Interviewer: A methionine sits between two aspartates along one helix of our target, an endonuclease from Caudoviricetes. Facing it is a minibinder of 82 residues.

The target sequence is: MRTRKRKKMKTPAKGVTLDDKWLRNAAQVKSFREEMLALQQGLCAITKYPIDTGCLDHCHTNGKVRGVLCSEANTLEGRFLSLFKRMKVGEKYNITFEDFLINMGAYLKQDNSDQKYHHKFMEDFRKKVNRLLKEDIRVMLLSDYGIDSQGDKRELVQLYTQAYVNSLNS

The starting binder is: MPLSPEDRALYDRFLDRVLFNLWRNRGTGPPRSMAGLEAADELGMDRRFLTPFLLELARTLRRHPEALAEFSREMDRREARR

Here is the predicted structure of the unmutated complex.
Amino acid sequence: MRTRKRKKMKTPAKGVTLDDKWLRNAAQVKSFREEMLALQQGLCAITKYPIDTGCLDHCHTNGKVRGVLCSEANTLEGRFLSLFKRMKVGEKYNITFEDFLINMGAYLKQDNSDQKYHHKFMEDFRKKVNRLLKEDIRVMLLSDYGIDSQGDKRELVQLYTQAYVNSLNS
Amino acid sequence: MPLSPEDRALYDRFLDRVLFNLWRNRGTGPPRSMAGLEAADELGMDRRFLTPFLLELARTLRRHPEALAEFSREMDRREARR
Repeated sequence: MRTRKRKKMKTPAKGVTLDDKWLRNAAQVKSFREEMLALQQGLCAITKYPIDTGCLDHCHTNGKVRGVLCSEANTLEGRFLSLFKRMKVGEKYNITFEDFLINMGAYLKQDNSDQKYHHKFMEDFRKKVNRLLKEDIRVMLLSDYGIDSQGDKRELVQLYTQAYVNSLNS
Repeated sequence: MPLSPEDRALYDRFLDRVLFNLWRNRGTGPPRSMAGLEAADELGMDRRFLTPFLLELARTLRRHPEALAEFSREMDRREARR
């Protein structure tokens, strides 16, 4: 993959007449961003969350506007792409950034019902429960398992952890 | 005691996120309250809501035992379309 090393190109040649397919200045960008956000029903194109202003995003390869994004989505997309390129994932594994993102999302949503539990899981689970307030554990024990205990925190952690293990082995 | 409109809106987001977390982790059988803790963290929820919302979650799912199954069917339908 060839890296881009040349200086930023000068603005397009002056005197080139551009038709209505082009945004010609910052004012037109602002006006089109507002129009496009309205077409998106006031929502960021990625997060689907309402935004007031947003960023008019464009493809840096072909120059085309893509949509209006909230600041965070715009920044994250750029940083994810930059890291993907720096690690050379696309060239090493012959995969596009878009396909990588789609595959990652599907991977994280997959059904793992038939998989084994990692040997560290119950240790990590117990540690997570132990960081909670004693009164929260008591509420959770009663809510999840119908167990009413007035024990100290160590006893509550043991009861909750054991109830969970029992539910997994049934 | 009924939730204020603001607290109800937050609870609805919390409930939706709990149902998503239960669906996402369906192969591991997480406890309902642990899915609630994860949802609260993901939403940046004020700590003062945690206990009341965990109790309300238990009441909600008792009143609507079908809620997770209905949510899961919709999620499965959406993923089948991808």

How do the two meet?

Designer: Every structure and effect here rests on a computed prediction of the interface, not on measurement. That methionine is the target's M140, flanked by D136 and D144. The binder's second and third helices cover this stretch, the loop before its second helix lies among target aromatic rings, and its first and fourth helices approach the target's K109.

Interviewer: With that design as the baseline, what does E79→R do in the binder's fourth helix?

Designer: It is predicted to diminish binding. E79 forms a salt bridge with the target's K109. Arginine still touches that lysine but sets one positive charge beside another, which probably outweighs new contacts elsewhere with the target's Y164 and V139. E79 stays.

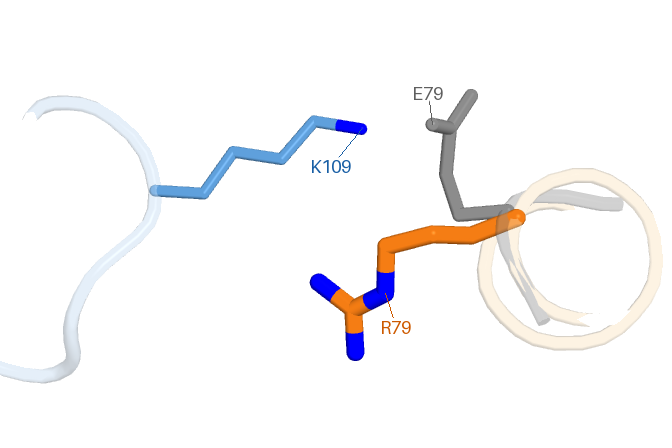
E79→R beside the target's K109, with the old binder laid onto the new pose, the old side chain in gray, the new one in orange and the target residue in blue. These views use one predicted model apiece and draw its polar contacts as dashes; the description keeps to bonds found in a majority of the models.

Interviewer: What about A58→W/L61→F in the third helix?

Designer: This variant is predicted to diminish binding sharply. A58 only grazes the target's S143, and L61 has no lasting contact. With both enlarged, the binder cannot be placed reliably. The added bulk may disturb its helix packing, but neither swap can be blamed alone.

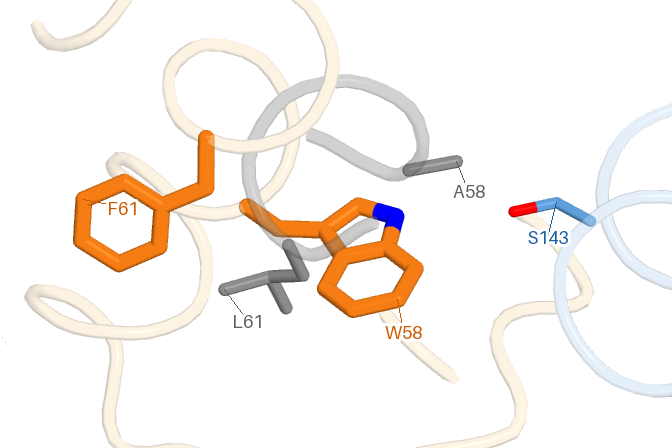
A58→W/L61→F near the target's S143, with the variant laid onto the earlier design's pose.

Interviewer: And L50→A, in the same helix?

Designer: Binding is predicted to diminish. The leucine brushes the target's D136, while alanine makes no stable contact, and the binder's T28 loses its backbone hydrogen bond to the target's Y117. The leucine may help seat the binder more than its light touch suggests.

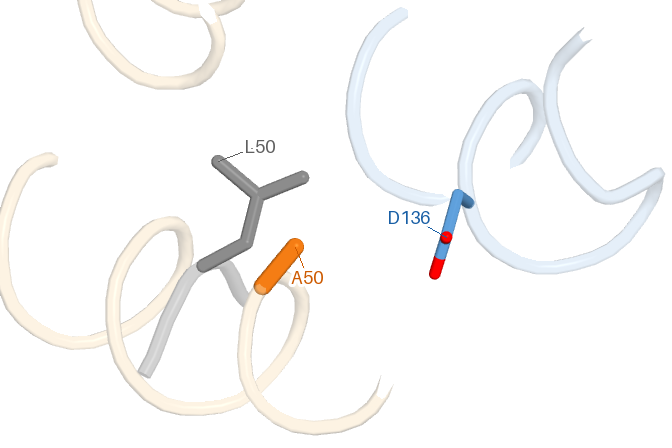
L50→A beside the target's D136.

Interviewer: How does M34→V fare in the second helix?

Designer: It greatly diminishes predicted binding. M34 reaches among the target's F125, K128, V129 and Y160, a largely nonpolar patch suited to a long, flexible side chain. With valine, no dependable binding arrangement emerges. It is probably too short to fill that space, and its branching near the backbone is less comfortable in a helix.

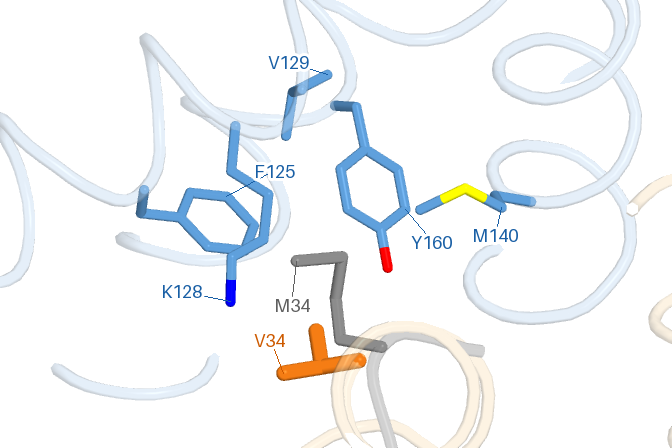
M34→V among the target's F125, K128, V129, M140 and Y160.

Interviewer: What happens with two lysines, S33→K/R47→K?

Designer: Together they are predicted to diminish binding severely. In the second helix, S33 rests against the target's M140 and hydrogen bonds to D144 through both backbone and side chain. In the third, R47 forms a salt bridge with the target's D136. The variant has no trustworthy placement. Crowding at the serine's position is plausible, though the two effects are not separated.

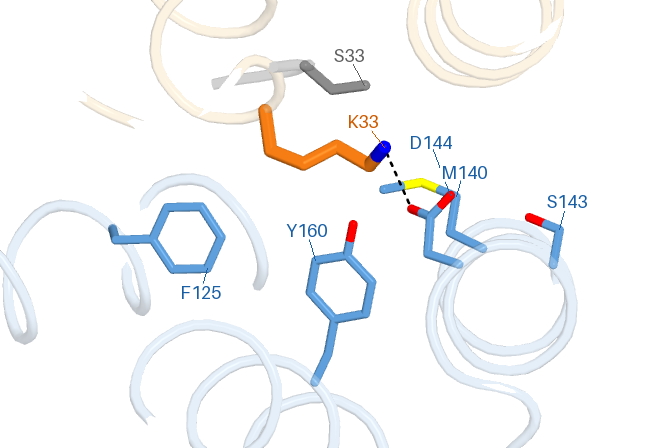
S33→K with the target's F125, M140, S143, D144 and Y160.

Interviewer: How about R32→K/E38→D/A58→W, across the second and third helices?

Designer: The combination is predicted to diminish binding. R32 hydrogen bonds to the backbone of the target's S143, whereas K32 here merely skims D144. Yet D38 gains a salt bridge to the target's K128 that E38 lacks, and the target's S143 picks up contact with W58 and a hydrogen bond from S33. The contacts do not clearly explain the decline, and the baseline stands.

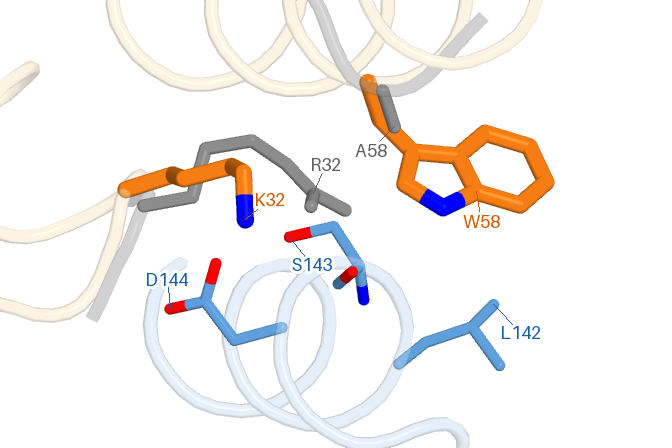
A58→W and R32→K near the target's L142, S143 and D144.

Interviewer: What does the single swap S33→N do?

Designer: Predicted binding diminishes steeply. The binder has no clear position on the target, so asparagine's contacts cannot be read. It can form hydrogen bonds, but it is larger than serine. The likely lesson is that sitting against the target's M140 while bonding to D144 takes a small side chain with suitable geometry.

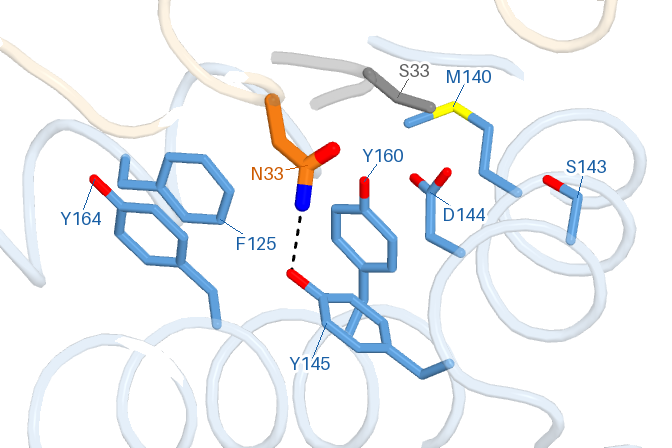
S33→N with the target's F125, M140, S143, D144, Y145, Y160 and Y164.

Interviewer: And as part of R26→E/R32→H/S33→N?

Designer: That too is predicted to diminish binding greatly, again leaving the placement uncertain. In the baseline, loop residue R26 bonds to the backbone of the target's K109 and lies against D111, where glutamate could be repelled. Histidine may also miss R32's bond to the target's S143. Since S33→N alone causes a large drop, the other swaps cannot be judged.

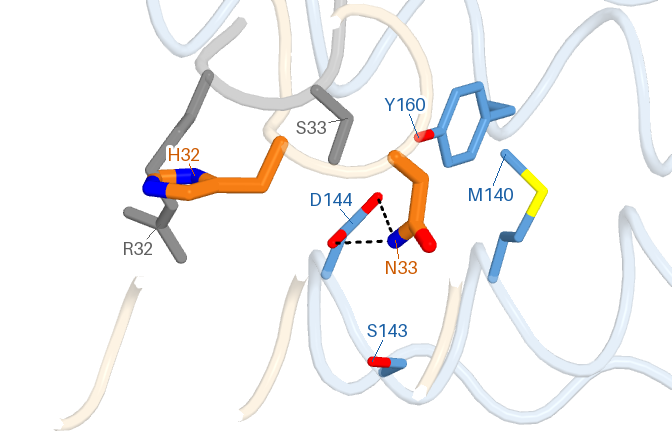
S33→N and R32→H near the target's M140, S143, D144 and Y160.

Interviewer: What comes of R32→K/F49→L/T51→S?

Designer: This variant is predicted to boost binding and becomes the baseline. K32 keeps the hydrogen bond to the backbone of the target's S143 and adds a salt bridge with D144. In the third helix, S51 retains threonine's bond to the target's D136 and also touches V139, while position 49 has no regular contact before or after. The salt bridge is an appealing explanation, but the three swaps share the credit.

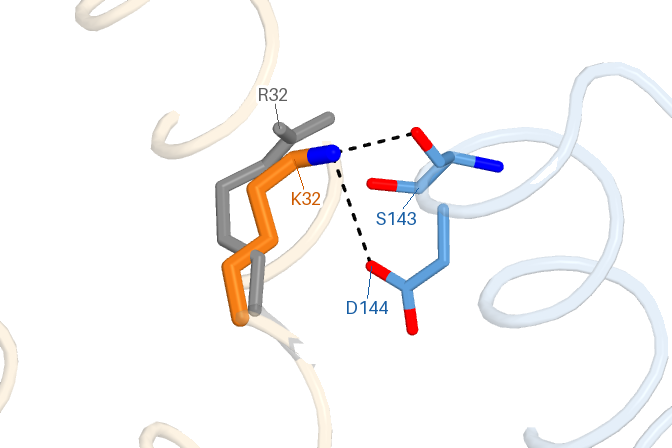
R32→K beside the target's S143 and D144.

Interviewer: What about P30→I in the loop?

Designer: It boosts predicted binding and is carried forward. Proline and isoleucine both just graze the target's Y164, so the local contact explains little. Nearby, K32 settles against the target's S143, while P31 loses touch with the target's Y160. Removing proline's backbone constraint may let the loop adjust.

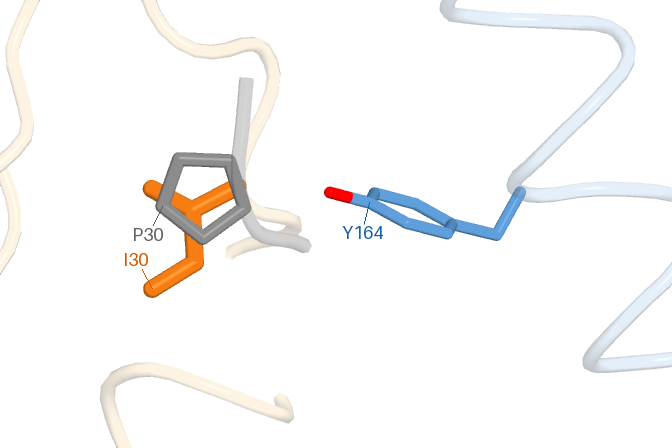
P30→I beside the target's Y164.

Interviewer: How does E79→R behave on this baseline?

Designer: Once more, it is predicted to diminish binding. The salt bridge to the target's K109 disappears, and this time arginine finds no stable partner. The binder's R26 also loses its bond to that lysine's backbone. Both results suggest that a negative charge suits position 79.

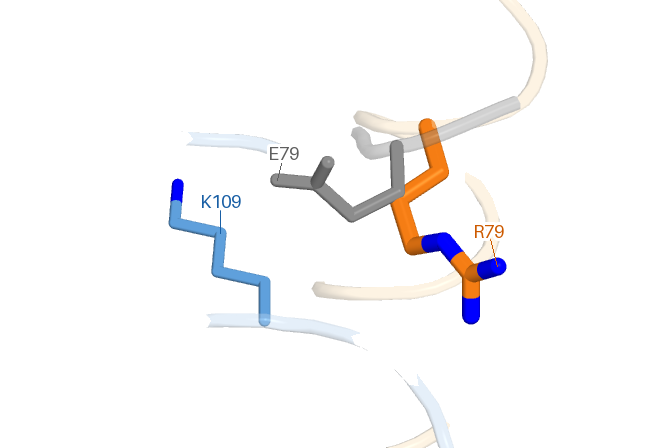
E79→R near the target's K109.

Interviewer: And two aromatic swaps, R13→Y/G29→F?

Designer: Binding is expected to diminish. Position 13, in the first helix, has no consistent contact either way. In the loop, F29 turns glycine's faint contacts into packing against the target's Y164, S167 and L168, with a backbone hydrogen bond to Y164. However, W23 loses the target's K109, and R26 loses both K109 and D111. The local gain may come at the cost of that neighboring anchor.

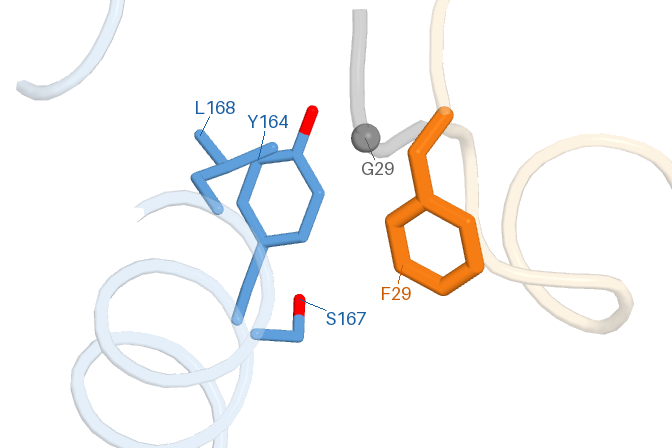
G29→F with the target's Y164, S167 and L168.

Interviewer: What does R47→Y do in the third helix?

Designer: Predicted binding is essentially unchanged. In this baseline, R47 no longer has its starting salt bridge and only brushes the target's R131. Tyrosine leans on the target's L133 instead, with no evident benefit, so R47 stays.

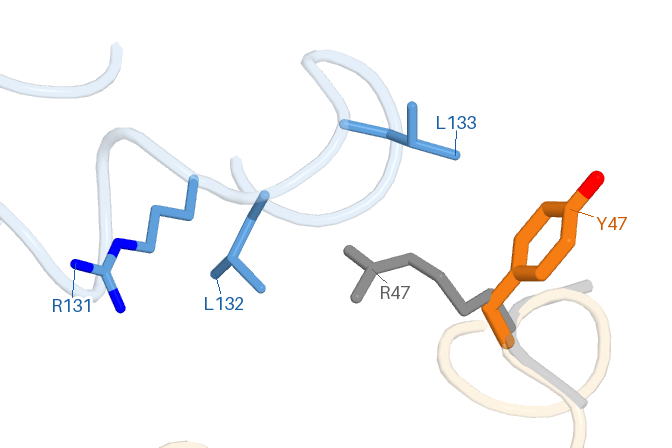
R47→Y near the target's R131, L132 and L133.

Interviewer: How about T28→V in the loop?

Designer: The swap is predicted to diminish binding sharply. Valine has nearly threonine's shape, with a methyl replacing the hydroxyl. It lies against the target's S113 and Y117, but the backbone hydrogen bond to Y117 is gone, as are R26's contacts with the target's K109 and D111. Because the lost bond at position 28 uses the backbone, the hydroxyl may act indirectly, by holding the loop in shape.

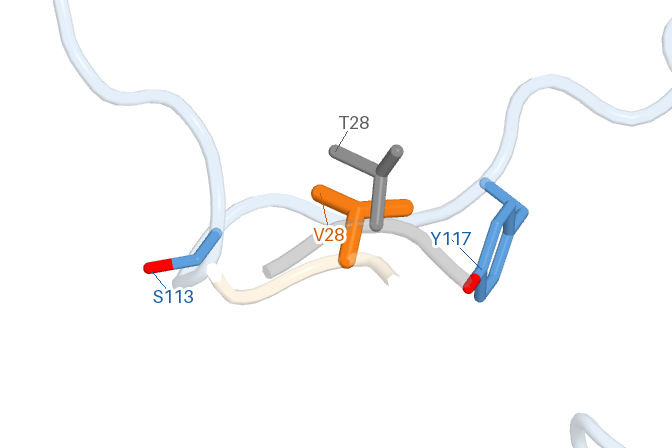
T28→V beside the target's S113 and Y117.

Interviewer: What is the effect of E38→D/L54→H?

Designer: The pair is predicted to boost binding, and both swaps join the baseline. Unlike E38, the shorter D38 forms a salt bridge with the target's K128. In the third helix, H54 covers the target's M140 as leucine does. The binder's T28 and I30 also gain contacts with the target's Y164. The charge pair may help, but it also appears in R32→K/E38→D/A58→W, so it does not guarantee a gain.

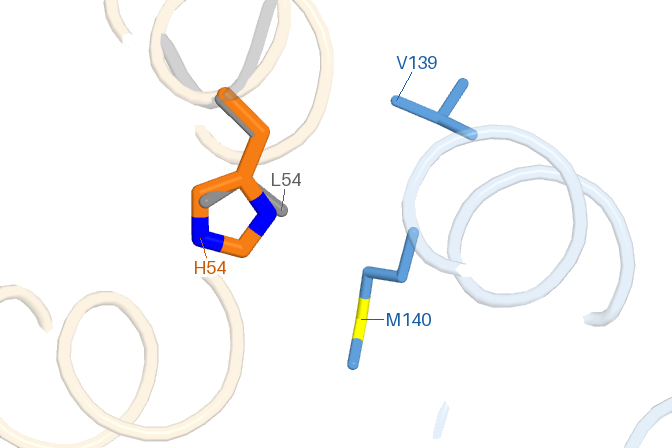
L54→H beside the target's V139 and M140.

Interviewer: And S33→N on this baseline?

Designer: It is again predicted to diminish binding severely. Serine still has its contact with the target's M140 and its hydrogen bonds to D144, while the asparagine variant cannot be positioned with any certainty. Gains elsewhere apparently do not make up for disturbing this fit.

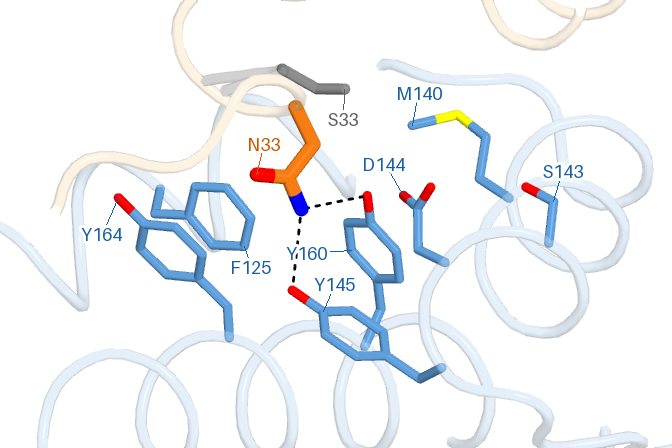
S33→N among the target's F125, M140, S143, D144, Y145, Y160 and Y164.

Interviewer: What about M34→Y/S51→H/H54→L?

Designer: Predicted binding holds about level, so the baseline is kept. Y34 preserves methionine's contacts with the target's F125, K128 and V129, though not Y160. H51 still bonds to the target's D136 and also touches E135, and L54 takes over against the target's M140. These positions seem to accept substitutes that do similar jobs, although opposing effects could be cancelling.

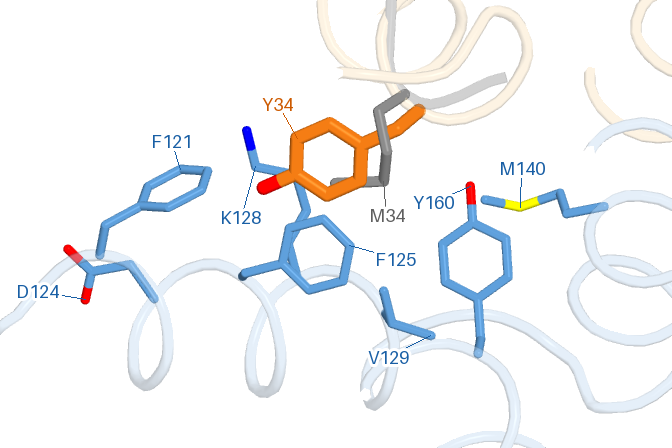
M34→Y with the target's F121, D124, F125, K128, V129, M140 and Y160.

Interviewer: Which design comes out best overall?

Designer: The one carrying P30→I/R32→K/E38→D/F49→L/T51→S/L54→H. Together these swaps are predicted to boost binding greatly over the start, and the interface is modelled with confidence.

Its sequence is: MPLSPEDRALYDRFLDRVLFNLWRNRGTGIPKSMAGLDAADELGMDRRLLSPFHLELARTLRRHPEALAEFSREMDRREARR

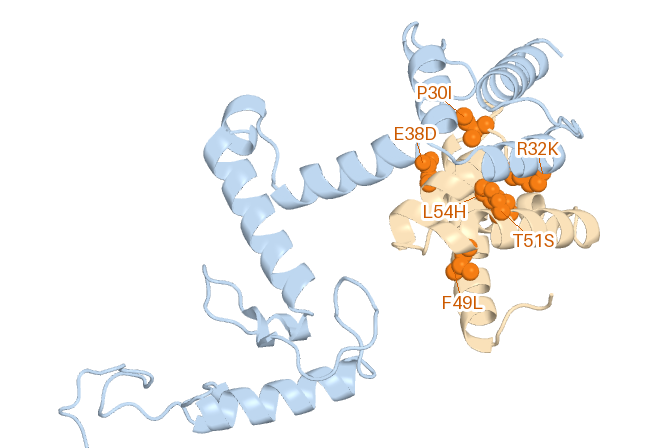
The whole final complex, with the target in pale blue, the binder in pale orange and side chains that differ from the start as orange spheres.

Interviewer: So what does this target want from a binder?

Designer: At the center, the predictions favor a small serine at binder position 33, against the target's M140 and D144, and a long or aromatic side chain at 34 to reach the target's F125 and V129. Leucine or histidine at 54 covers the target's M140, while leucine at 50 and a hydrogen-bonding residue at 51 meet its D136.

Around that center, they favor complementary charges, most clearly the binder's E79 facing the target's K109. The binder's K32 and D38 pair with the target's D144 and K128, though their support comes only from combined swaps. In the loop, they favor threonine at 28, isoleucine over proline at 30, and a shape that keeps R26 against the target's K109 and D111.

They argue against enlarging 33, shortening 34 or 50, putting a positive charge at 79, adding bulk at 58 and 61 together, and gaining nonpolar contact in the loop at the expense of its existing hydrogen bonds.